User: Which surface of the target, the ribonuclease P protein component from Bacillota, does this nanobody cover? These are the two starting chains, numbered sequentially from the first residue shown.
Target: MKQYESLKKSGDFSLVYHQGQSKANRQLVMYIRENGLGKNRLGISVSKKIGNSVVRHRLTRVIREVYRLNKEELIQGLDIVVIARGGAKGKGYEDLKGSFFHLAGLHKIVKK
Starting nanobody: QVQLQESGGGLVQAGGSLRLSCAASGSISSFDNTGWYRQAPGKLRELVAAIILDVMIFYADSVKGRFTISRDNAKNTVYLQMNSLKAEDTAVYYCNAGNHEGVDMPQYWGQGTQVTVSS

Backbone model:
């Protein structure tokens, strides 16, 4: 299940074009914004360059599991959009967890 | 440097359609993001539509269902199909392109094309 459809209109707008709120590495792009809800929401998208629908669906599930199993390590009140790039192809849970939390660290959204 | 040139603006009657084009004068093939903004008199420039990494498409709520962004990679051109136009869509429309570079995301802007919707 994707969390992205839960984002508010103004949140979608701000996430795309407040580039000071985006960070990227070879595997992922992460957009964040404060949402005022006291809880986090997640959206996931996967580049078509990675593979067919089966490959992309698998990658979506892995990223969702990274978030689901580790979400308590994040500060709350954020809309988070993650886009998988070509470098994510063939990566497993541990690699994508590392990539996800690398970007979360750059955004300074990891709890102490 | 990449230069972006918008075309296709003009005067159109409410309920009508226009198709905007944004042609790159240089190499655009590596840009991660492309999009359209607009600015009406006395208002701030606002996002209309964007394509990110060829997979995510965003629309302002005010244009959803009426506008469609698309990209022709062979022609290095981005399009905005605007249907069911309203007086509120009157604005200068700007093309934008950029990349993700980790900390920074360089951006290029066109000069704009006027769209005027008469009632």

Advisor: It covers a mostly greasy patch where a helix meets neighbouring strands, with positive charge around the rim. On the target's helix, Phe13 and Tyr17 meet the binder's Tyr37, Leu47, Ala50 and Ala60, while Phe58 reaches Asp12 and Val16. On the strands, the target's Ser45, Val46, Val81 and Ile83 face the binder's second loop (CDR2), and Ala24, Val29 and Tyr31 face His100 in its third loop (CDR3). The target's Lys23, Lys48, Lys49 and Arg85 supply the charge. Every structure here, and every statement about binding, is a computer's prediction and not a laboratory measurement.

User: Take the starting design as the parent. What does the edit Gly102Pro do? Gly102 sits in CDR3 and only brushes the target's Lys23 and Ala24.

Advisor: Predicted affinity is lower, so Gly102 stays. The model doesn't settle on a trustworthy placement for this mutant, so no new contacts can be read. Proline is bulkier and stiffer than glycine, which may be the problem.

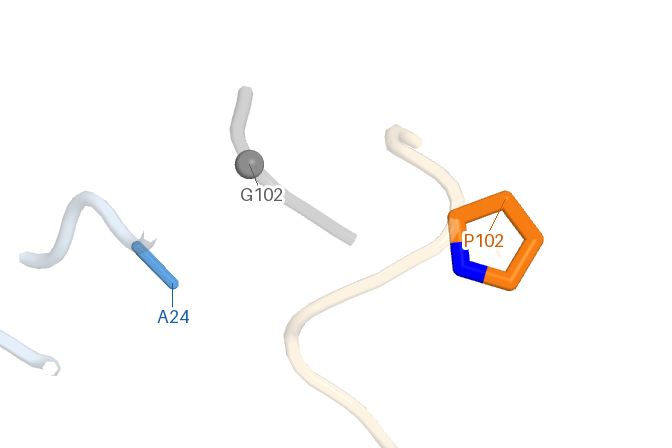
Close-up of Gly102Pro laid onto the parent's pose, with the old side chain gray, the new one orange and the target's Ala24 blue. In every panel, a dashed line is a polar contact in that particular model; the text goes by what most predictions agree on, which may be fewer bonds.

User: Next is Phe58Ile + Gly102Ser. In the parent, Phe58 at the end of CDR2 lies against the target's Asp12 and Val16, and Gly102 is as before.

Advisor: The modelled interaction gets weaker, and neither edit is kept. Again the placement is too uncertain to give contacts. Because the two edits arrive together, the loss can't be assigned to either one.

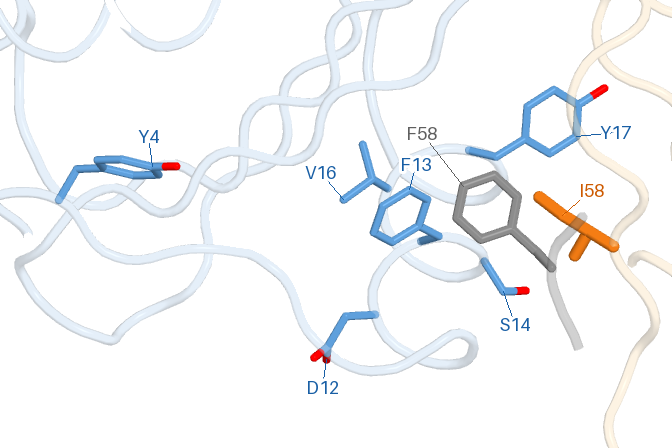
Close-up of Phe58Ile, with the target's Tyr4, Asp12, Phe13, Ser14, Val16 and Tyr17.

User: What about Val103Asp? Val103, also in CDR3, lightly touches the target's Lys23.

Advisor: The predicted effect is negative, and the parent keeps Val103. A negative charge near Lys23 sounds attractive, but there is no reliable pose to show the two meeting. Giving up a greasy side chain for a charged one may cost more than any such attraction returns.

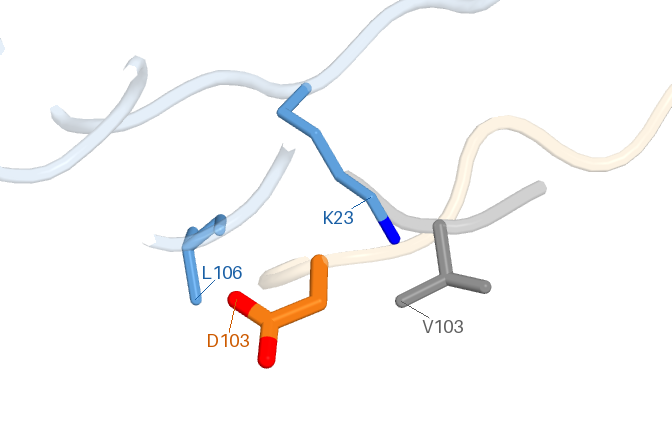
Close-up of Val103Asp, with the target's Lys23 and Leu106.

User: Then Asp32Gly, in the first loop (CDR1). Asp32 makes slight contact with the target's Arg85.

Advisor: Predicted affinity decreases, so Asp32 remains. The mutant's pose is unreliable, but glycine has no side chain to offer Arg85, and that is a likely reason.

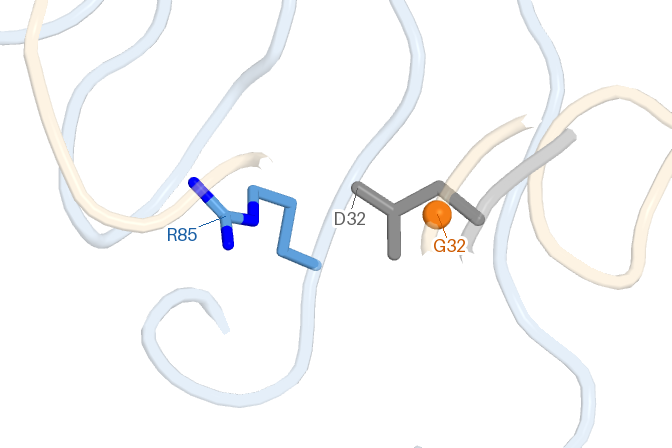
Close-up of Asp32Gly, with the target's Arg85.

User: Consider Val55Ala + Asp104Asn. Val55 in CDR2 rests on the target's Val46 and Ser47, and Asp104 in CDR3 has no lasting contact with the target.

Advisor: The modelled interaction gets stronger, and both edits carry forward into a new parent. Ala55 now makes a hydrogen bond to the target's Ser45 through its backbone, and Asn104 makes one to Lys23. Nearby, the binder's Leu53 gains a backbone hydrogen bond to Ser47, Asp54 reaches Lys49 and Phe58 reaches Ser14. A smaller residue at 55 may let the loop sit closer, but the mutant doesn't separate the two edits.

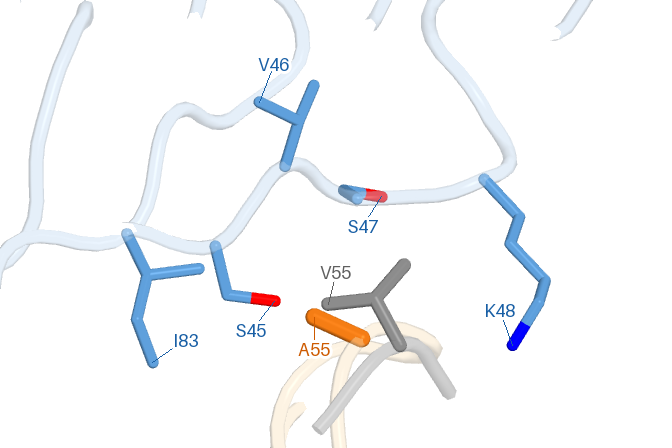
Close-up of Val55Ala, with the target's Ser45, Val46, Ser47, Lys48 and Ile83.

User: On that parent, try Ile52Asp + Leu53Ile + Gly102Arg. Ile52 packs against the target's Tyr17; Leu53 lies on Val29 and Ile83 and holds Ser47 through its backbone; Gly102 grazes Ala24.

Advisor: The predicted effect is negative, and all three edits are dropped. The binder takes up a different pose. Asp52 gains hydrogen bonds to the target's Ser14 and His18 and still touches Tyr17, but Ile53 keeps only a faint contact with Tyr17, and Arg102 finds no steady partner. The lost grip of residue 53 on the strands may outweigh the new polar contacts, though the edits can't be judged singly.

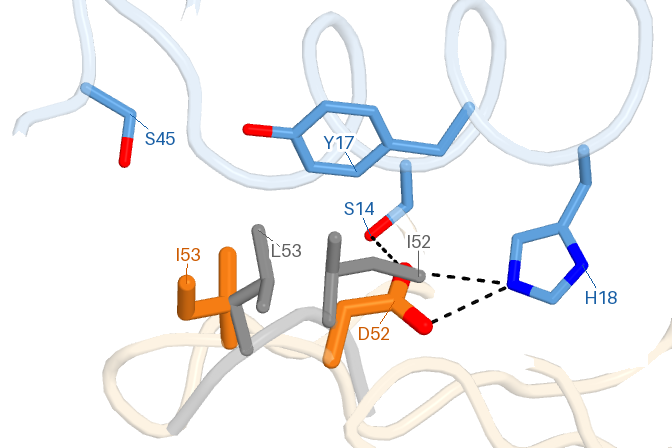
Close-up of Ile52Asp and Leu53Ile, with the parent laid onto the mutant's pose and the target's Ser14, Tyr17, His18 and Ser45.

User: Back at CDR1, what does Asp32Leu do? In the current parent, Asp32 forms a salt bridge with the target's Arg85.

Advisor: Predicted affinity increases, and Leu32 joins the parent. The salt bridge goes, and Leu32 lies against the target's Val29 and Arg85 instead. The binder's Asn33 moves its hydrogen bond from Tyr31 to Tyr17, and Asp54 gains contact with Ser47 and Lys48, while Leu53 gives up Val29 and its bond to Ser47. Greasy contact with Val29 plausibly helps pay for the lost charge pair.

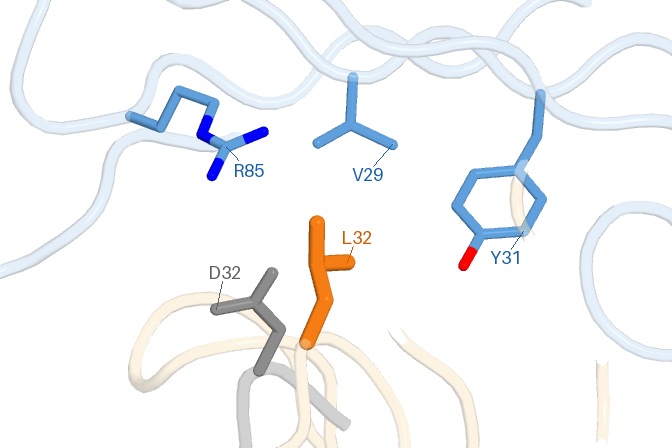
Close-up of Asp32Leu, with the target's Val29, Tyr31 and Arg85.

User: And Asn33Val, next door? Asn33 both packs against the target's Tyr17 and hydrogen-bonds to it.

Advisor: The modelled interaction gets much weaker, so Asn33 stays. Val33 still packs against Tyr17, but its side chain can't form hydrogen bonds, which likely explains part of the drop. Contacts elsewhere loosen too: the binder's Tyr37 leaves the target's His18, and Asp54 loses Ser47 and the backbone of Lys49.

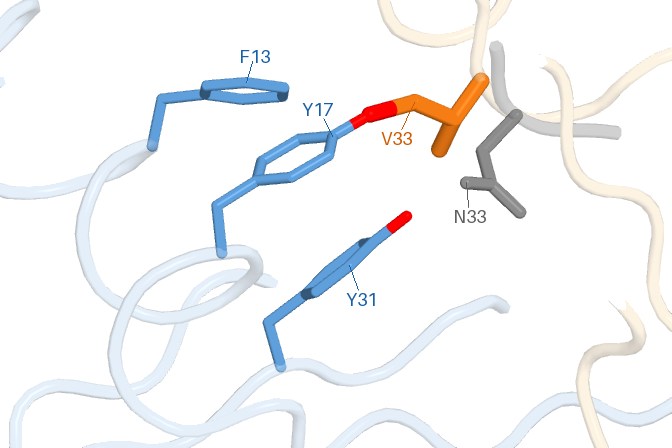
Close-up of Asn33Val, with the target's Phe13, Tyr17 and Tyr31.

User: Position 102 again, now Gly102Asp alone. The glycine still just grazes the target's Ala24.

Advisor: Predicted affinity is far lower, and the parent is unchanged. No dependable pose emerges, so the contacts can't explain the size of the fall. One possibility is that this spot has little room for any side chain.

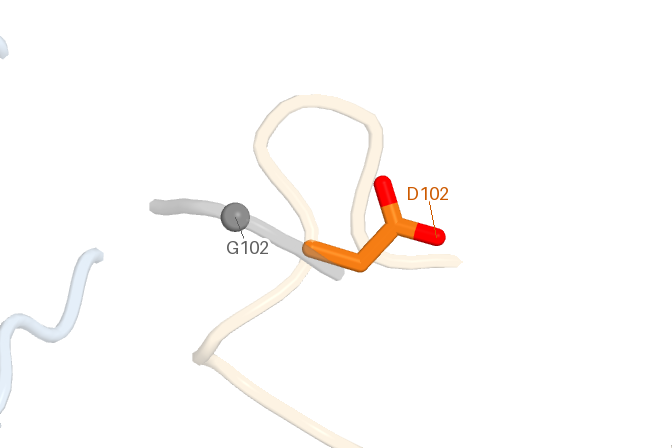
Close-up of Gly102Asp laid onto the parent's pose, where no target residue is close enough to be drawn.

User: How does Asn104Lys fare? Asn104 is hydrogen-bonded to the target's Lys23.

Advisor: The predicted effect is negative, and Asn104 is kept. Lys104 has no steady contact with the target, although the binder's Met105 now packs against Lys23. Two positive charges repel, so a lysine facing Lys23 is probably a poor match.

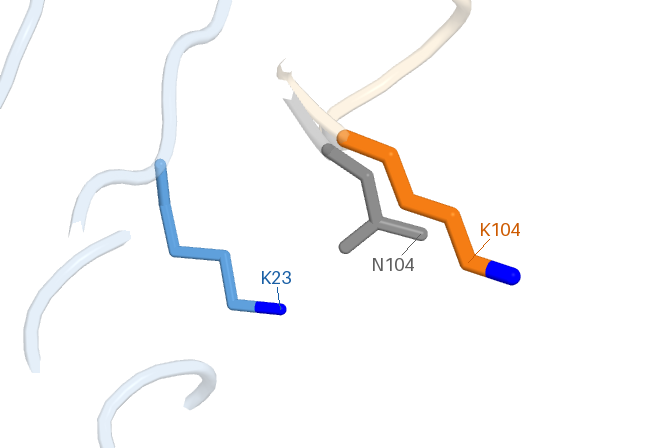
Close-up of Asn104Lys, with the target's Lys23.

User: Now Ala55Tyr. Ala55 holds the target's Ser45 through a backbone hydrogen bond.

Advisor: Predicted affinity decreases sharply, and Ala55 remains. The mutant has no pose worth trusting. Tyrosine is far larger than alanine, so crowding against the strand is a reasonable guess.

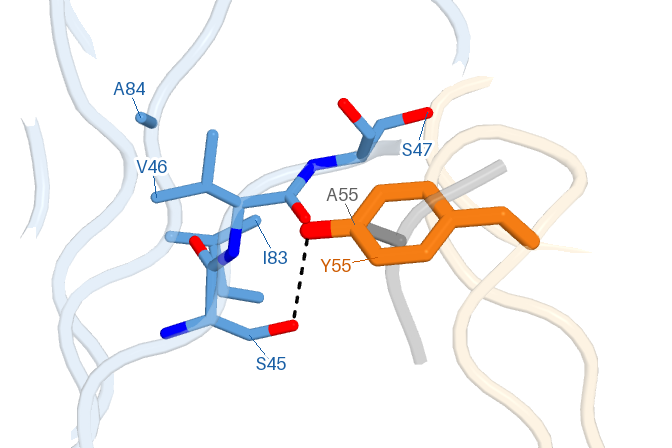
Close-up of Ala55Tyr, with the target's Ser45, Val46, Ser47, Ile83 and Ala84.

User: What of Phe58Tyr + Gly102Leu? Phe58 now packs against the target's Phe13 and Tyr17, and Gly102 is still beside Ala24.

Advisor: The modelled interaction gets much weaker, and the parent keeps both original residues. The pose is again unreliable, and with two edits at once the blame can't be divided.

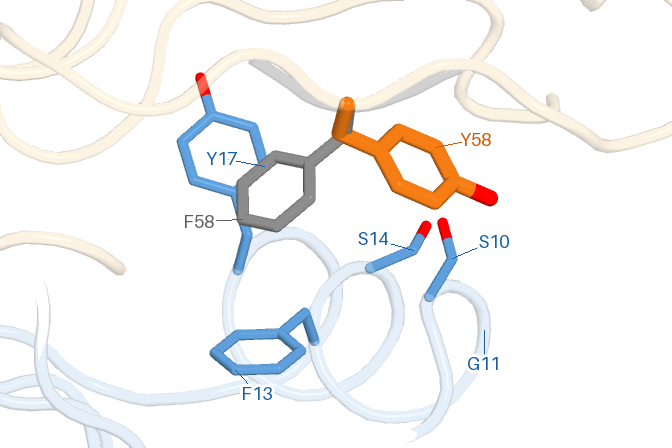
Close-up of Phe58Tyr laid onto the parent's pose, with the target's Ser10, Gly11, Phe13, Ser14 and Tyr17.

User: Asp54Tyr comes next, in CDR2. Asp54 hydrogen-bonds to the target's Ser47 and to the backbone of Lys48 and Lys49, and it also packs against Ser47 and Lys48.

Advisor: The predicted effect is strongly negative, so Asp54 stays. The mutant's own contacts are unclear, but tyrosine lacks the negative charge that suits a pair of lysines, and this probably matters.

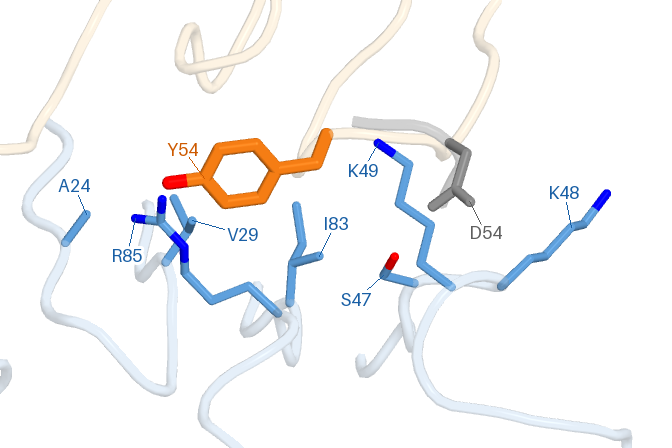
Close-up of Asp54Tyr laid onto the parent's pose, with the target's Ala24, Val29, Ser47, Lys48, Lys49, Ile83 and Arg85.

User: Does Met105Thr change anything? Met105 in CDR3 packs against the target's Ser22, Ala24 and Val29.

Advisor: Predicted affinity is essentially unchanged, and the parent keeps Met105. Thr105 hydrogen-bonds to both the side chain and the backbone of the target's Ser22 and touches Lys23, while the binder's His100 moves onto Arg85. Polar contacts seem to replace greasy ones at about equal value.

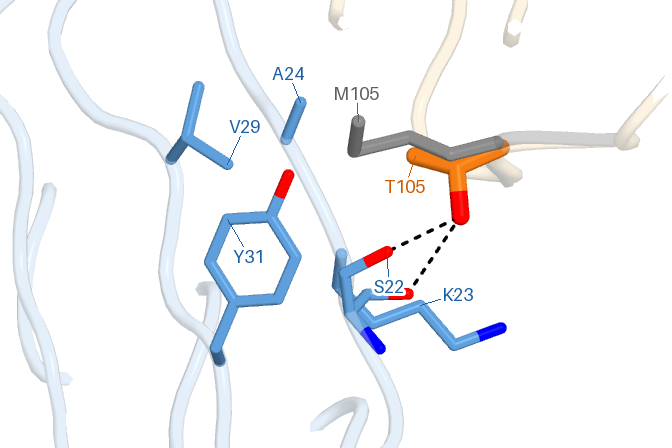
Close-up of Met105Thr, with the target's Ser22, Lys23, Ala24, Val29 and Tyr31.

User: And Gly35Arg, at the end of CDR1? Gly35 has no steady contact with the target.

Advisor: Predicted affinity is much lower, and Gly35 is retained. There is no convincing pose, and the parent's contacts don't explain the loss. A long charged side chain may simply not fit where glycine had none.

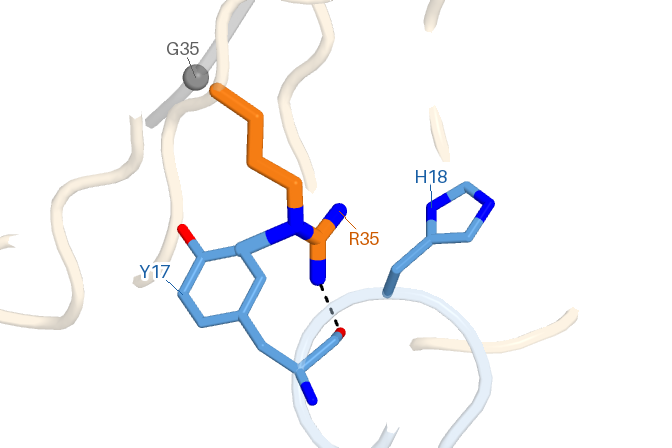
Close-up of Gly35Arg, with the target's Tyr17 and His18.

User: Position 58 once more, this time Phe58Leu by itself. Phe58 packs against the target's Phe13 and Tyr17.

Advisor: The modelled interaction gets stronger, and Leu58 enters the parent. It keeps Tyr17 but no longer packs on Phe13, so the contact list alone doesn't account for the gain. Leucine does remain greasy while being smaller, which may ease the fit.

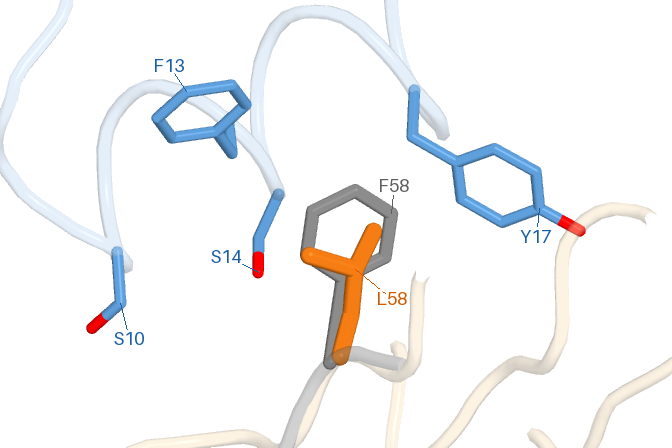
Close-up of Phe58Leu, with the target's Ser10, Phe13, Ser14 and Tyr17.

User: Now a triple: Leu32Asp + Ile52Val + His100Phe. Leu32 packs against the target's Val29; Ile52 touches Tyr17, Tyr31 and Ile83; His100 packs against Arg85 and hydrogen-bonds to it.

Advisor: The predicted effect is positive, and all three edits carry forward, which returns position 32 to aspartate. Phe100 packs against the target's Ser22, Ala24 and Val29, Val52 keeps Tyr17, and Asp32 lightly touches Arg85. The binder's Asn33 swaps Tyr17 for Tyr31 as its hydrogen-bond partner, and Leu53 recovers Val29 and its backbone bond to Ser47, while Asp54 lets go of Ser47. A greasy ring suits Ala24 and Val29, but no single edit can claim the gain.

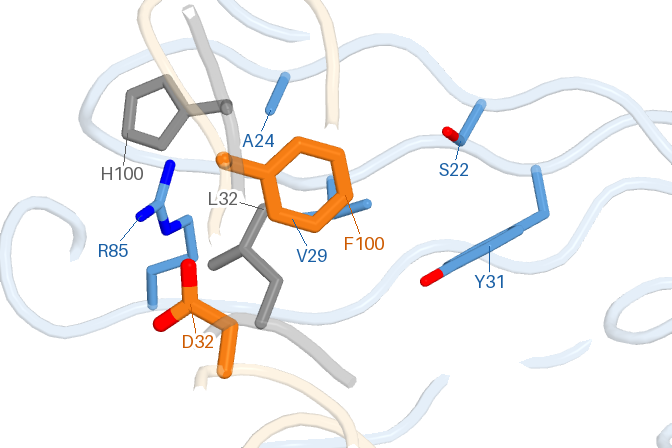
Close-up of Leu32Asp and His100Phe, with the target's Ser22, Ala24, Val29, Tyr31 and Arg85.

User: What about Met56Leu in CDR2? Met56 packs against the target's Phe13, Ser45 and Ile83.

Advisor: Predicted affinity barely moves, and Met56 stays in the parent. Leu56 touches the same three residues, as might be expected from swapping one greasy side chain for another. The binder's Asp32 regains its salt bridge with Arg85, while Asn33 stops packing against Tyr17.

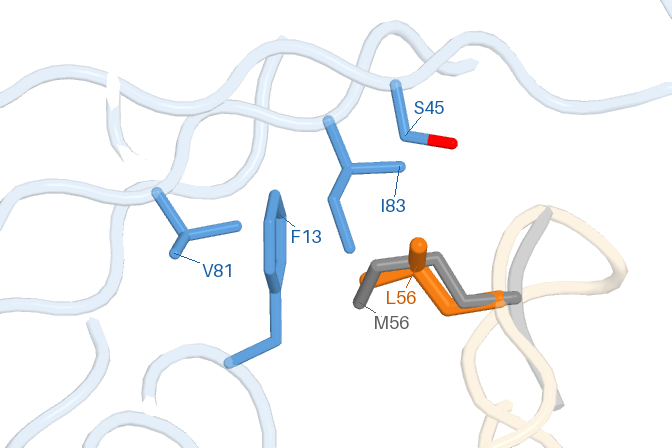
Close-up of Met56Leu, with the target's Phe13, Ser45, Val81 and Ile83.

User: And Pro106Val, in CDR3? Pro106 has no steady contact with the target.

Advisor: Predicted affinity is higher, and Val106 is kept. It doesn't touch the target steadily either. The salt bridge between the binder's Asp32 and the target's Arg85 appears here, but it also appears with Met56Leu, which brings no gain, so the contacts leave this improvement unexplained.

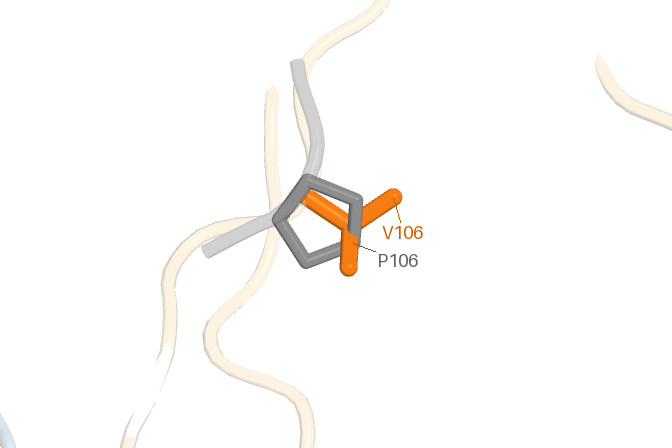
Close-up of Pro106Val, where no target residue is close enough to be drawn.

User: Where does that leave the design?

Advisor: This last mutant is the overall best, with a predicted affinity far higher than the starting design's. It differs from the start by Ile52Val, Val55Ala, Phe58Leu, His100Phe, Asp104Asn and Pro106Val, and its modelled interface is a confident one.
Final nanobody: QVQLQESGGGLVQAGGSLRLSCAASGSISSFDNTGWYRQAPGKLRELVAAIVLDAMILYADSVKGRFTISRDNAKNTVYLQMNSLKAEDTAVYYCNAGNFEGVNMVQYWGQGTQVTVSS

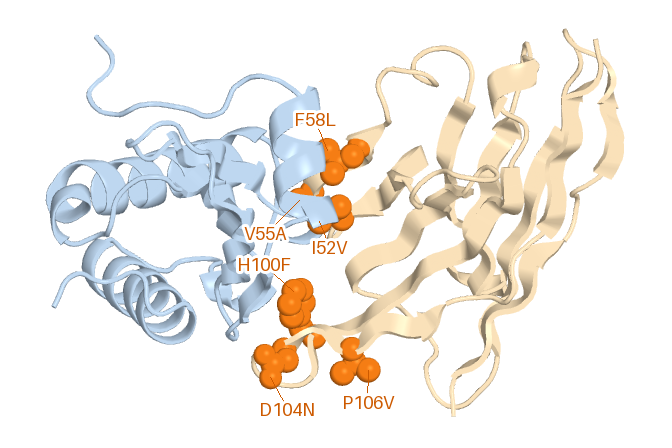
The whole final complex, with the target pale blue, the binder pale orange and the side chains that differ from the start shown as orange spheres.

User: So what does this target want from a binder?

Advisor: The predictions favor greasy side chains over the target's helix: the binder's Tyr37, Leu47, Ala50, Val52 and Leu58 cover Phe13, Tyr17 and His18 between them. Leucine is the only replacement at 58 that helps, and the only one tested alone. On the strands, Leu53 and Phe100 lie on greasy residues, including Val29, though the benefit of Phe100 is not isolated. Position 56 accepts methionine or leucine equally, and 105 accepts methionine or threonine.

Polar groups pay off where they have a partner. Asn33 should keep its hydrogen-bonding side chain for Tyr17 or Tyr31, Asp54 its negative charge for Lys48 and Lys49, and Asn104 is preferred to lysine beside Lys23. Position 32 is less settled: aspartate can pair with Arg85 and leucine can cover Val29, but glycine does worse than aspartate.

Size matters too. Position 55 favors a small residue and does badly with tyrosine. Glycine is best left alone at 35 and 102, where every replacement tried lowers predicted affinity, although some of those at 102 come with other edits. Also to be avoided are a charge in place of Val103 and extra positive charge facing Lys23. Finally, Pro106Val is a reminder that a residue away from the interface can still shift the prediction for reasons the contacts don't reveal.